Edit by edit: a nanobody against a DUF4065 domain-containing protein from Leptospira

The target is a DUF4065 domain-containing protein from Leptospira, and the binder is a nanobody. Residues are numbered sequentially along each chain as shown, not by an antibody scheme.

Target sequence: MELNTQQSYFPYDKQKAIEAVSFFLEQVPEKKLAIITIVKLLYFSEREYLINNGEPLFGEELYSLPFGPVVSKTYDIIKSQEKLEKDVQLRKHFARVENFLILKKEFPISRLSRFELRHLKSIFEKFGHYTVAQLMDYCHDKDLTPEWKDPGNSRIPIYHGDLLRVWKVSNEDIKEIAALGDVYHEIEDFQNLSSVS

Starting nanobody: QVQLVESGGGLVQAGGSLRLSCAASGRTNSIKRNGWFRQAPGKERESVAAIGTLTGGTHYADSVKGRFTISRDNSKNTVYLQMNSLKPEDTAVYYCAATRSVIPRSAEEYDYWGQGTQVTVSS

Predicted structure:
Amino acid sequence: MELNTQQSYFPYDKQKAIEAVSFFLEQVPEKKLAIITIVKLLYFSEREYLINNGEPLFGEELYSLPFGPVVSKTYDIIKSQEKLEKDVQLRKHFARVENFLILKKEFPISRLSRFELRHLKSIFEKFGHYTVAQLMDYCHDKDLTPEWKDPGNSRIPIYHGDLLRVWKVSNEDIKEIAALGDVYHEIEDFQNLSSVS
Amino acid sequence: QVQLVESGGGLVQAGGSLRLSCAASGRTNSIKRNGWFRQAPGKERESVAAIGTLTGGTHYADSVKGRFTISRDNSKNTVYLQMNSLKPEDTAVYYCAATRSVIPRSAEEYDYWGQGTQVTVSS
């Protein structure tokens, strides 16, 4: 069995990620959050779920940026007015205004479980009241975000294996988590083959 | 629904060996980790050893490292605990357990339990 060396051990689950974005926006009266706040909430949701449960939440690709770590795939979607307007479902539910994302209509929850929603709520309770500056300070603190490496003018991938090691997950457990990732990819491949045939 | 049945317990003199078996039946394909726990009279249940079903990675309590070996026979859905160099302090009821969690943190995260088998190590 070959070790999974991908940046993310799990396939990206766009539907879950978008449901989480809607969930976070619903937590504030104005249904409006800075895009960087959303990206940080998603980052900590992914990190905490992985290091505590060894299971995927979004299957996100993680990067160290100068202003701290981010999820990259969902960030690319919600920061792009073009991508938001191109997708019929995204256009119906979300709008970007400058550096903010606004929830126009509640996005239905279908892929997130009750356990996953409780996790997202706990992340929002911890970080949702932080200003962008406070989030950046948190992300630069070596005790609170030890996985972040200063990339200068660039970005540095945060591999799931390295994240787990920094947070003291054993090598034996890391191997098991990576193997679970292979199972998720096999399931995805089987579903794709079934739909083609 | 998974059912676990332990066997192999008994009385042994210090320095001796025993091999415990745990046969699993039912919907076993969802199990991600098997574990052995033990509980001595008046003490809390403690983890002894665990094995992942995906890679076979093993985990041991410090008190048993080098003396106990957990293994799994996938074809028989059976988990074993080989216990060597037994000491009187190893005396306990040993429980086989199984979980759907990849990295369970405590006994509470184990979904299925056997009834237990007594191991007694005499001096």

Nothing here was measured in a lab: the structures are computed, and each effect is called from how a structure prediction model rates the interface.

The first candidate changes one residue in the binder's first binding loop, CDR1: R33P. With R33P in place, the binder is predicted to underperform the running best by a wide margin. In the starting design, R33 forms a salt bridge with the target's D173. Proline has no charge to offer that acid, which probably explains much of the loss, although the model finds no trustworthy placement for the variant. The starting design remains the running best.

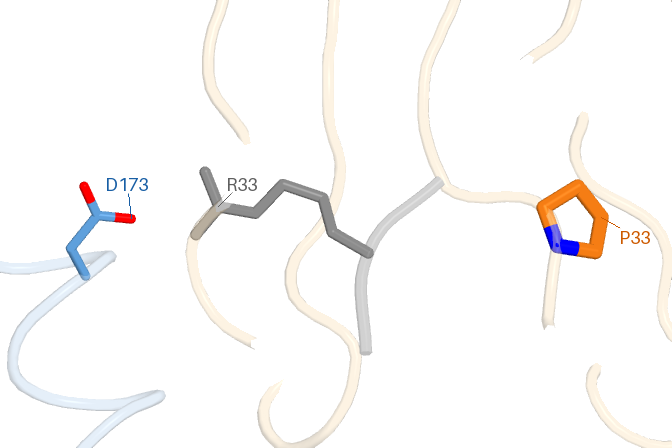
R33P beside the target's D173, with the old side chain in gray, the new one in orange and the target in blue, the variant laid onto the earlier design's pose. Only one of the repeated predictions is pictured each time, with dashes for its possible hydrogen bonds; the description keeps to bonds found in a majority of the models.

Next come three replacements, one in each binding loop: R33Y/T55R/R105Q. Should the binder carry them, its affinity for the target is predicted to fall sharply. R33 again gives up its salt bridge with D173. In CDR2, T55 packs on the target's K175 and hydrogen-bonds to E176 through both backbone and side chain. In CDR3, the R105 side chain hydrogen-bonds to the backbone of the target's N52. The variant's pose is too uncertain to show what replaces these contacts. Losing the charge at 33 is a likely contributor, but the three effects can't be separated. The starting design stays in place.

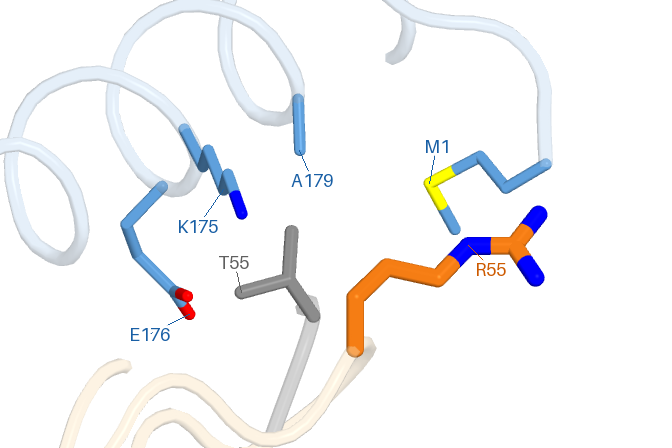
T55R near the target's M1, K175, E176 and A179, the variant laid onto the earlier design's pose.

The third candidate pairs two neighbors in CDR2: G52R/T53V. Predicted affinity class: improved. G52 only grazes the target's E176, whereas R52 packs against E172 and E176 and forms a salt bridge with D173. V53 keeps the backbone hydrogen bond to E176 that T53 made. There are costs elsewhere: the binder's H59 loses its hydrogen bond to D173, and V102 no longer packs on E176. A positive side chain among three acids plausibly outweighs them, though the pair was tried only together. Both replacements carry forward into the new running best.

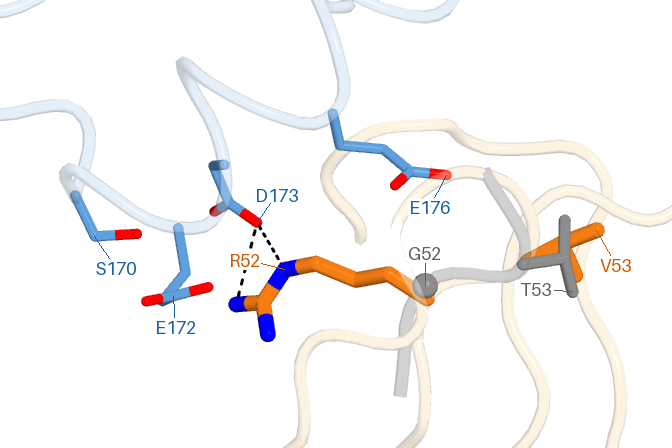
G52R and T53V with the target's S170, E172, D173 and E176.

R33 comes up again, this time alone, as R33L. Scored by prediction, the verdict is a large loss. The arginine's salt bridge with the target's D173 is still there in the running best, and leucine can't form one. Leucine is a fair-sized side chain, so bulk alone doesn't seem to be enough here; the missing charge is the likelier problem. No dependable pose emerges for the variant, and the running best is unchanged.

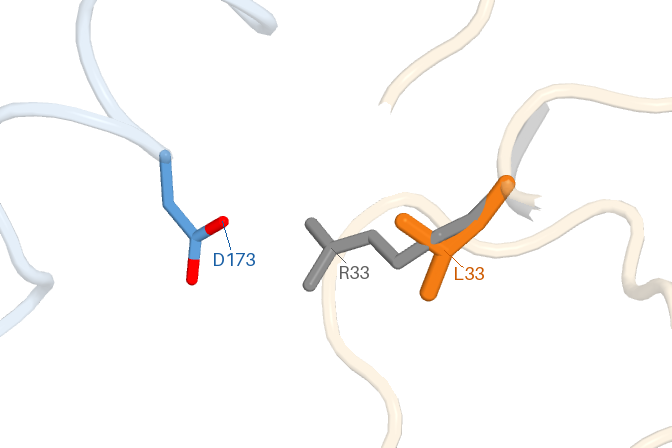
R33L beside the target's D173, the variant laid onto the earlier design's pose.

T55N is a single, modest-looking replacement in CDR2. It may render the binder, relative to the running best, far less potent at binding the target, according to the prediction. T55 now packs on both K175 and E176 of the target and keeps its two hydrogen bonds to E176. Asparagine is also polar, so polarity doesn't account for the drop. It is larger than threonine, and a tight fit may be the reason, but the model gives no reliable pose to confirm it. T55 stays.

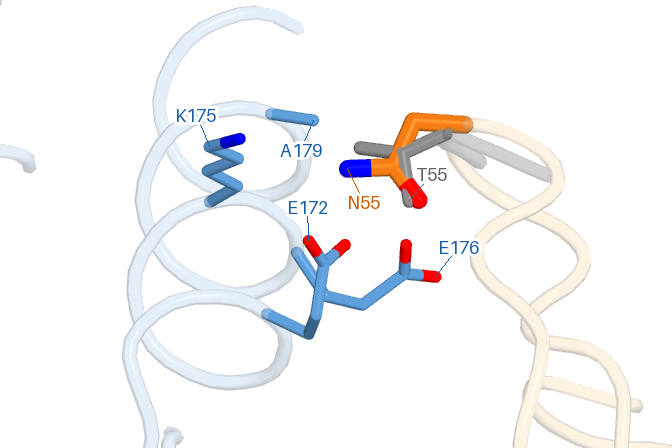
T55N near the target's E172, K175, E176 and A179, the variant laid onto the earlier design's pose.

The same replacement returns with a partner in CDR3: T55N/I103E. Binding to the target is what is examined for this variant, and the predicted result is a large loss relative to the running best. I103 packs against the target's N52, N53, G54 and D173. Glutamate would bring a negative charge close to D173, which probably makes matters worse. Since T55N alone already falls far behind, the share due to I103E is unknown. Neither replacement is kept.

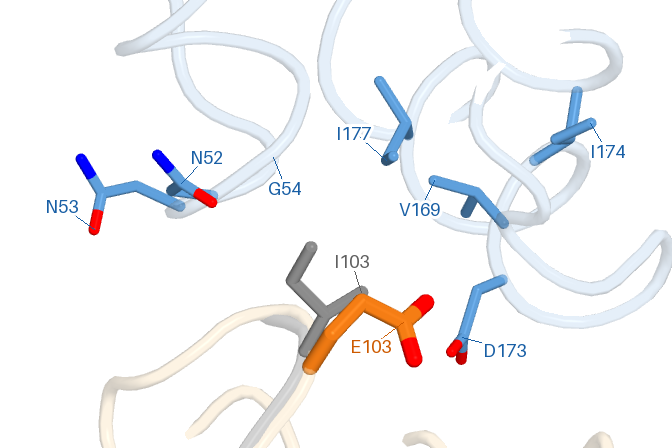
I103E near the target's N52, N53, G54, V169, D173, I174 and I177, the variant laid onto the earlier design's pose.

Three positively charged side chains arrive together in L54K/T55K/I103R. With them in place, the binder is predicted to underperform the running best badly. L54, in CDR2, packs on the target's E176, A179 and L180 and makes a backbone hydrogen bond to E176. T55 and I103 hold the contacts already described. Swapping two hydrophobic side chains for charged ones likely sacrifices greasy contact, even with acids nearby, but no single change can be blamed. The model can't settle the variant's position, and the running best stands.

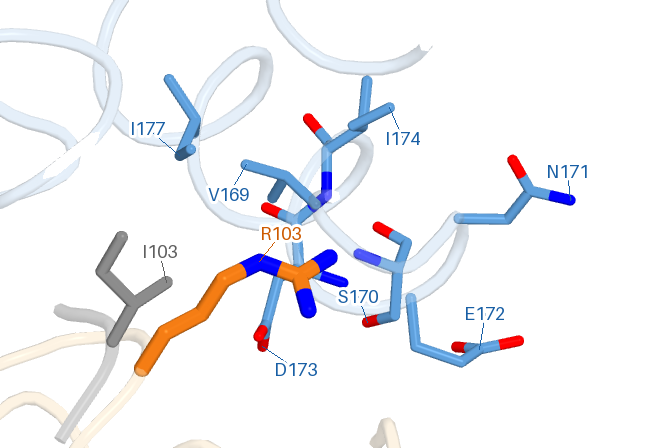
I103R near the target's V169, S170, N171, E172, D173, I174 and I177, the variant laid onto the earlier design's pose.

The next candidate is R52E/L54R/R105S. Should the binder carry these, its affinity for the target is predicted to drop steeply. R52 has its salt bridge with the target's D173 and packs on E172 and E176. L54 has its hydrophobic packing, and the R105 side chain now hydrogen-bonds to the backbone of I51. Putting glutamate at 52 would set negative against negative, a probable source of repulsion. How much each change costs is hidden by the grouping and the lack of a firm pose. All three are dropped.

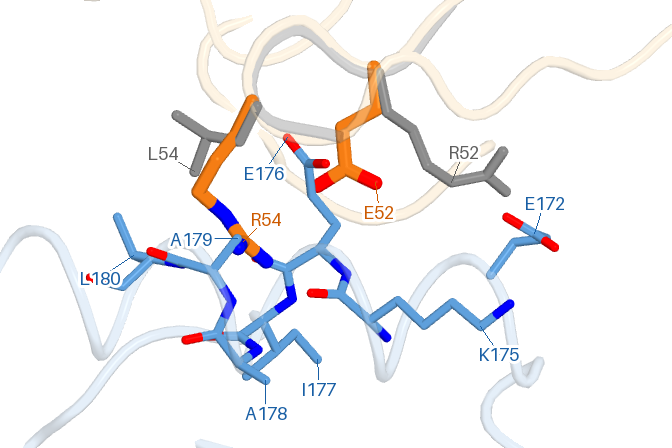
R52E and L54R near the target's E172, K175, E176, I177, A178, A179 and L180, the variant laid onto the earlier design's pose.

Another trio touches CDR2 and CDR3: R52W/L54G/I103V. Predicted affinity class: severely compromised. Tryptophan is large but carries no charge to pair with the target's D173. Glycine has no side chain to cover A179 and L180. Valine is only slightly smaller than isoleucine. The lost charge and lost hydrophobic bulk are the likelier causes, yet the trial can't apportion them, and the predicted placement is unreliable. The running best keeps R52, L54 and I103.

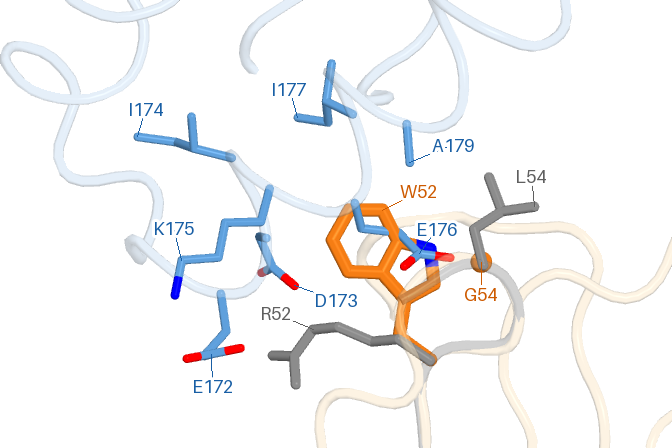
R52W and L54G near the target's E172, D173, I174, K175, E176, I177 and A179, the variant laid onto the earlier design's pose.

R52I tests position 52 by itself. Scored by prediction, the verdict is a large loss. I52 still packs on the target's E176 but loses E172 and the salt bridge with D173. The whole pose shifts as well: R33 loses its own bridge to D173, and L54 loses its backbone hydrogen bond and its packing on E176. Some contacts appear in exchange, including a salt bridge from the binder's K32 to the target's E55. They don't seem to make up for the arginine's missing charge. R52 remains.

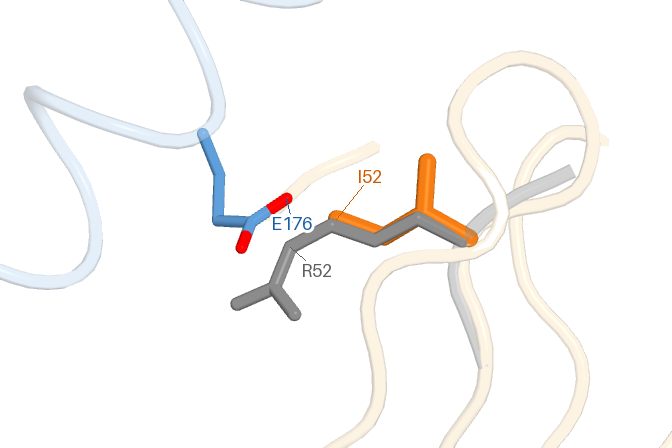
R52I near the target's E176, with the old binder laid onto the new pose.

Position 52 changes again in R52H/V102I/P104V. The trio may render the binder, relative to the running best, far less potent at binding the target, on the model's reckoning. H52 packs on the target's E176 but makes no salt bridge with D173. I102 keeps V102's packing on G54 and E55, and V104 merely brushes D173. L54 loses its backbone hydrogen bond and its packing on E176 and A179, while K32 gains a bridge to E55. Histidine is shorter than arginine and often uncharged, a plausible weakness here, though the changes are not isolated. None is adopted.

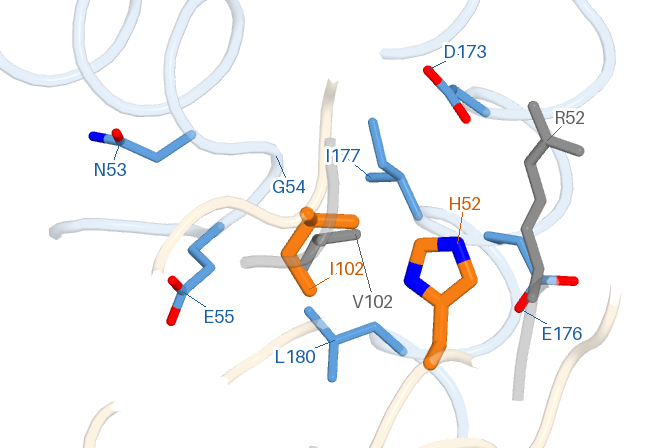
R52H and V102I near the target's N53, G54, E55, D173, E176, I177 and L180.

K32R is a like-for-like swap of charge in CDR1. Binding to the target is what is examined for this variant, and the predicted result is a gain over the running best. K32 lies at the edge of the interface, lightly touching the target's E176 and L180, and R32 does just the same. The positive charge is kept, but the contacts don't explain the improvement. R32 joins the running best.

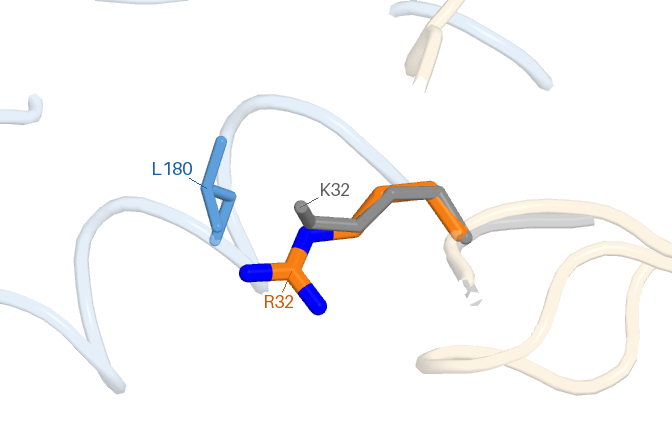
K32R beside the target's L180.

I103S isolates position 103. With it in place, the binder is predicted to fall well short of the running best. Serine gains a hydrogen bond to the target's D173 and still packs on it, but contact with N52, N53 and G54 disappears. Nearby, V102 trades its packing on E55 for E176 and I177. Serine is smaller and more polar than isoleucine, so lost hydrophobic bulk is the probable cause. I103 is retained.

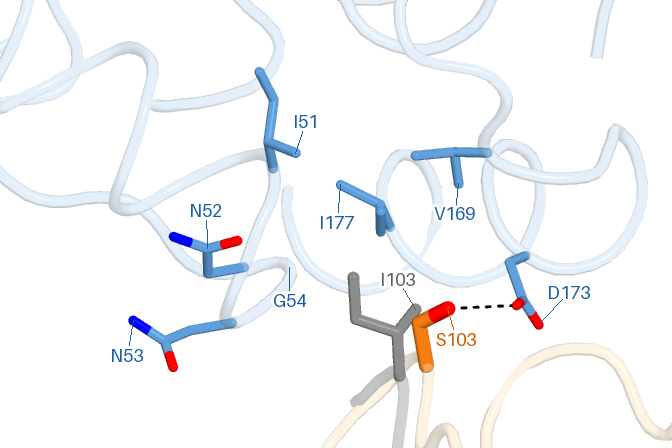
I103S near the target's I51, N52, N53, G54, V169, D173 and I177.

The candidate after that is L54R/R105M. Should the binder carry both, its affinity for the target is predicted to fall heavily. L54 contributes packing on E176, A179 and L180, and R105 contributes a side-chain hydrogen bond to the backbone of the target's I51. Methionine can't readily replace that polar contact, and arginine is a poor stand-in for leucine's greasy surface. These are likely rather than proven causes, because the pair is untested separately and its pose is unclear. The running best is untouched.

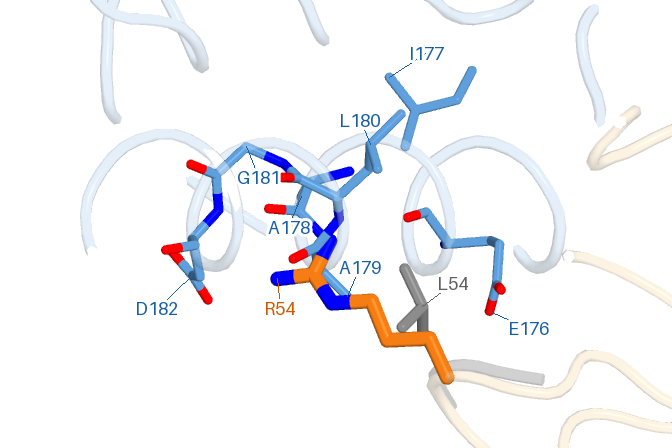
L54R near the target's E176, I177, A178, A179, L180, G181 and D182, the variant laid onto the earlier design's pose.

N34T/L54F/S101N spreads three replacements over the three loops. Predicted affinity class: improved. F54 keeps all of L54's contacts and adds packing on the target's V183. N101, where serine touched nothing, hydrogen-bonds through its side chain to the backbone of N52 and packs on N53. Position 34 has no steady contact before or after. Elsewhere, R32 gains a salt bridge with E55, V102 a backbone-to-backbone hydrogen bond with N53, and I103 packing on I177. Phenylalanine's larger hydrophobic surface probably helps, but the credit belongs to the group. All three carry forward.

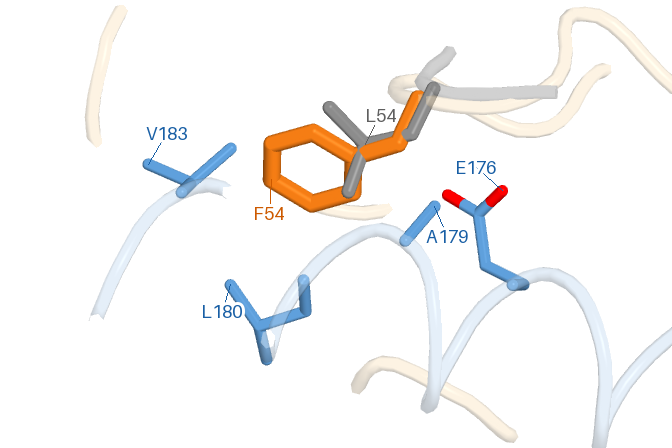
L54F near the target's E176, A179, L180 and V183.

The last candidate is N101I/R105G, both in CDR3. Scored by prediction, the verdict is a large loss. I101 still packs on the target's N53 but loses the hydrogen bond to the backbone of N52. R105, which hydrogen-bonds to N52 in the running best, becomes a glycine with no steady contact. The loss of polar side chains facing N52 is a reasonable explanation, with the two contributions unresolved. Both replacements are rejected.

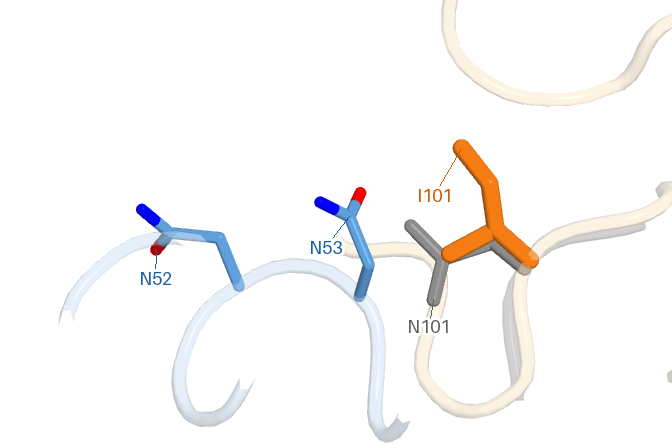
N101I near the target's N52 and N53.

The overall best is therefore the design carrying G52R/T53V, K32R and N34T/L54F/S101N, predicted to be far better than the starting nanobody.

Final nanobody: QVQLVESGGGLVQAGGSLRLSCAASGRTNSIRRTGWFRQAPGKERESVAAIRVFTGGTHYADSVKGRFTISRDNSKNTVYLQMNSLKPEDTAVYYCAATRNVIPRSAEEYDYWGQGTQVTVSS

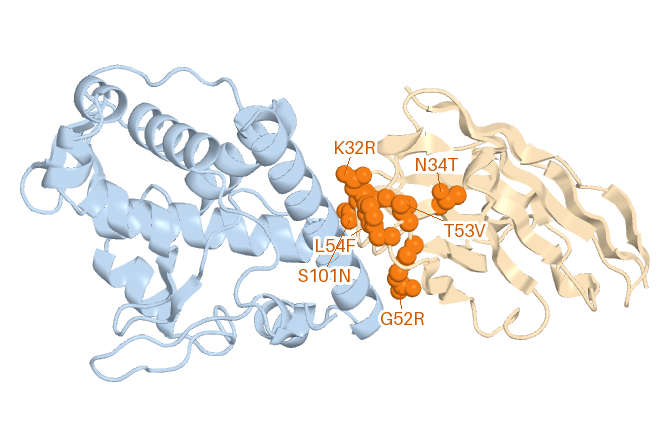
The whole final complex, with the target in pale blue, the binder in pale orange and the side chains that differ from the start as orange spheres.

What does this target want from a binder? The predictions favor positive charge facing its acidic helix. Arginine at 33 and 52 pairs with D173, and every replacement tried at either position fell far behind; R33P, R33L and R52I did so alone. Arginine is also favored at 32, where it ends up bridging to E55, though its initial gain remains unexplained.

Beside that charge, the predictions favor a large hydrophobic side chain at 54, over A179, L180 and V183. Phenylalanine arrived in a successful group, while lysine, arginine and glycine appeared only in failing ones. Isoleucine suits 103: serine alone was costly, and glutamate, arginine and valine failed in company. Threonine is favored at 55, since even asparagine alone brought a large loss, and the bulkier arginine and lysine fared no better in groups.

Around N52 and N53, polar side chains look useful: asparagine at 101 and arginine at 105. That advice is less certain, because neither position was tested alone. At 53, valine keeps the backbone hydrogen bond to E176, but its own contribution is also unseparated.

The things to avoid, then, are removing the arginines that meet D173, putting a negative charge at 52, placing charge or glycine at 54, and trimming I103 to something small and polar. A new contact elsewhere may not compensate: two failing variants gained the bridge to E55 while losing contacts along the helix.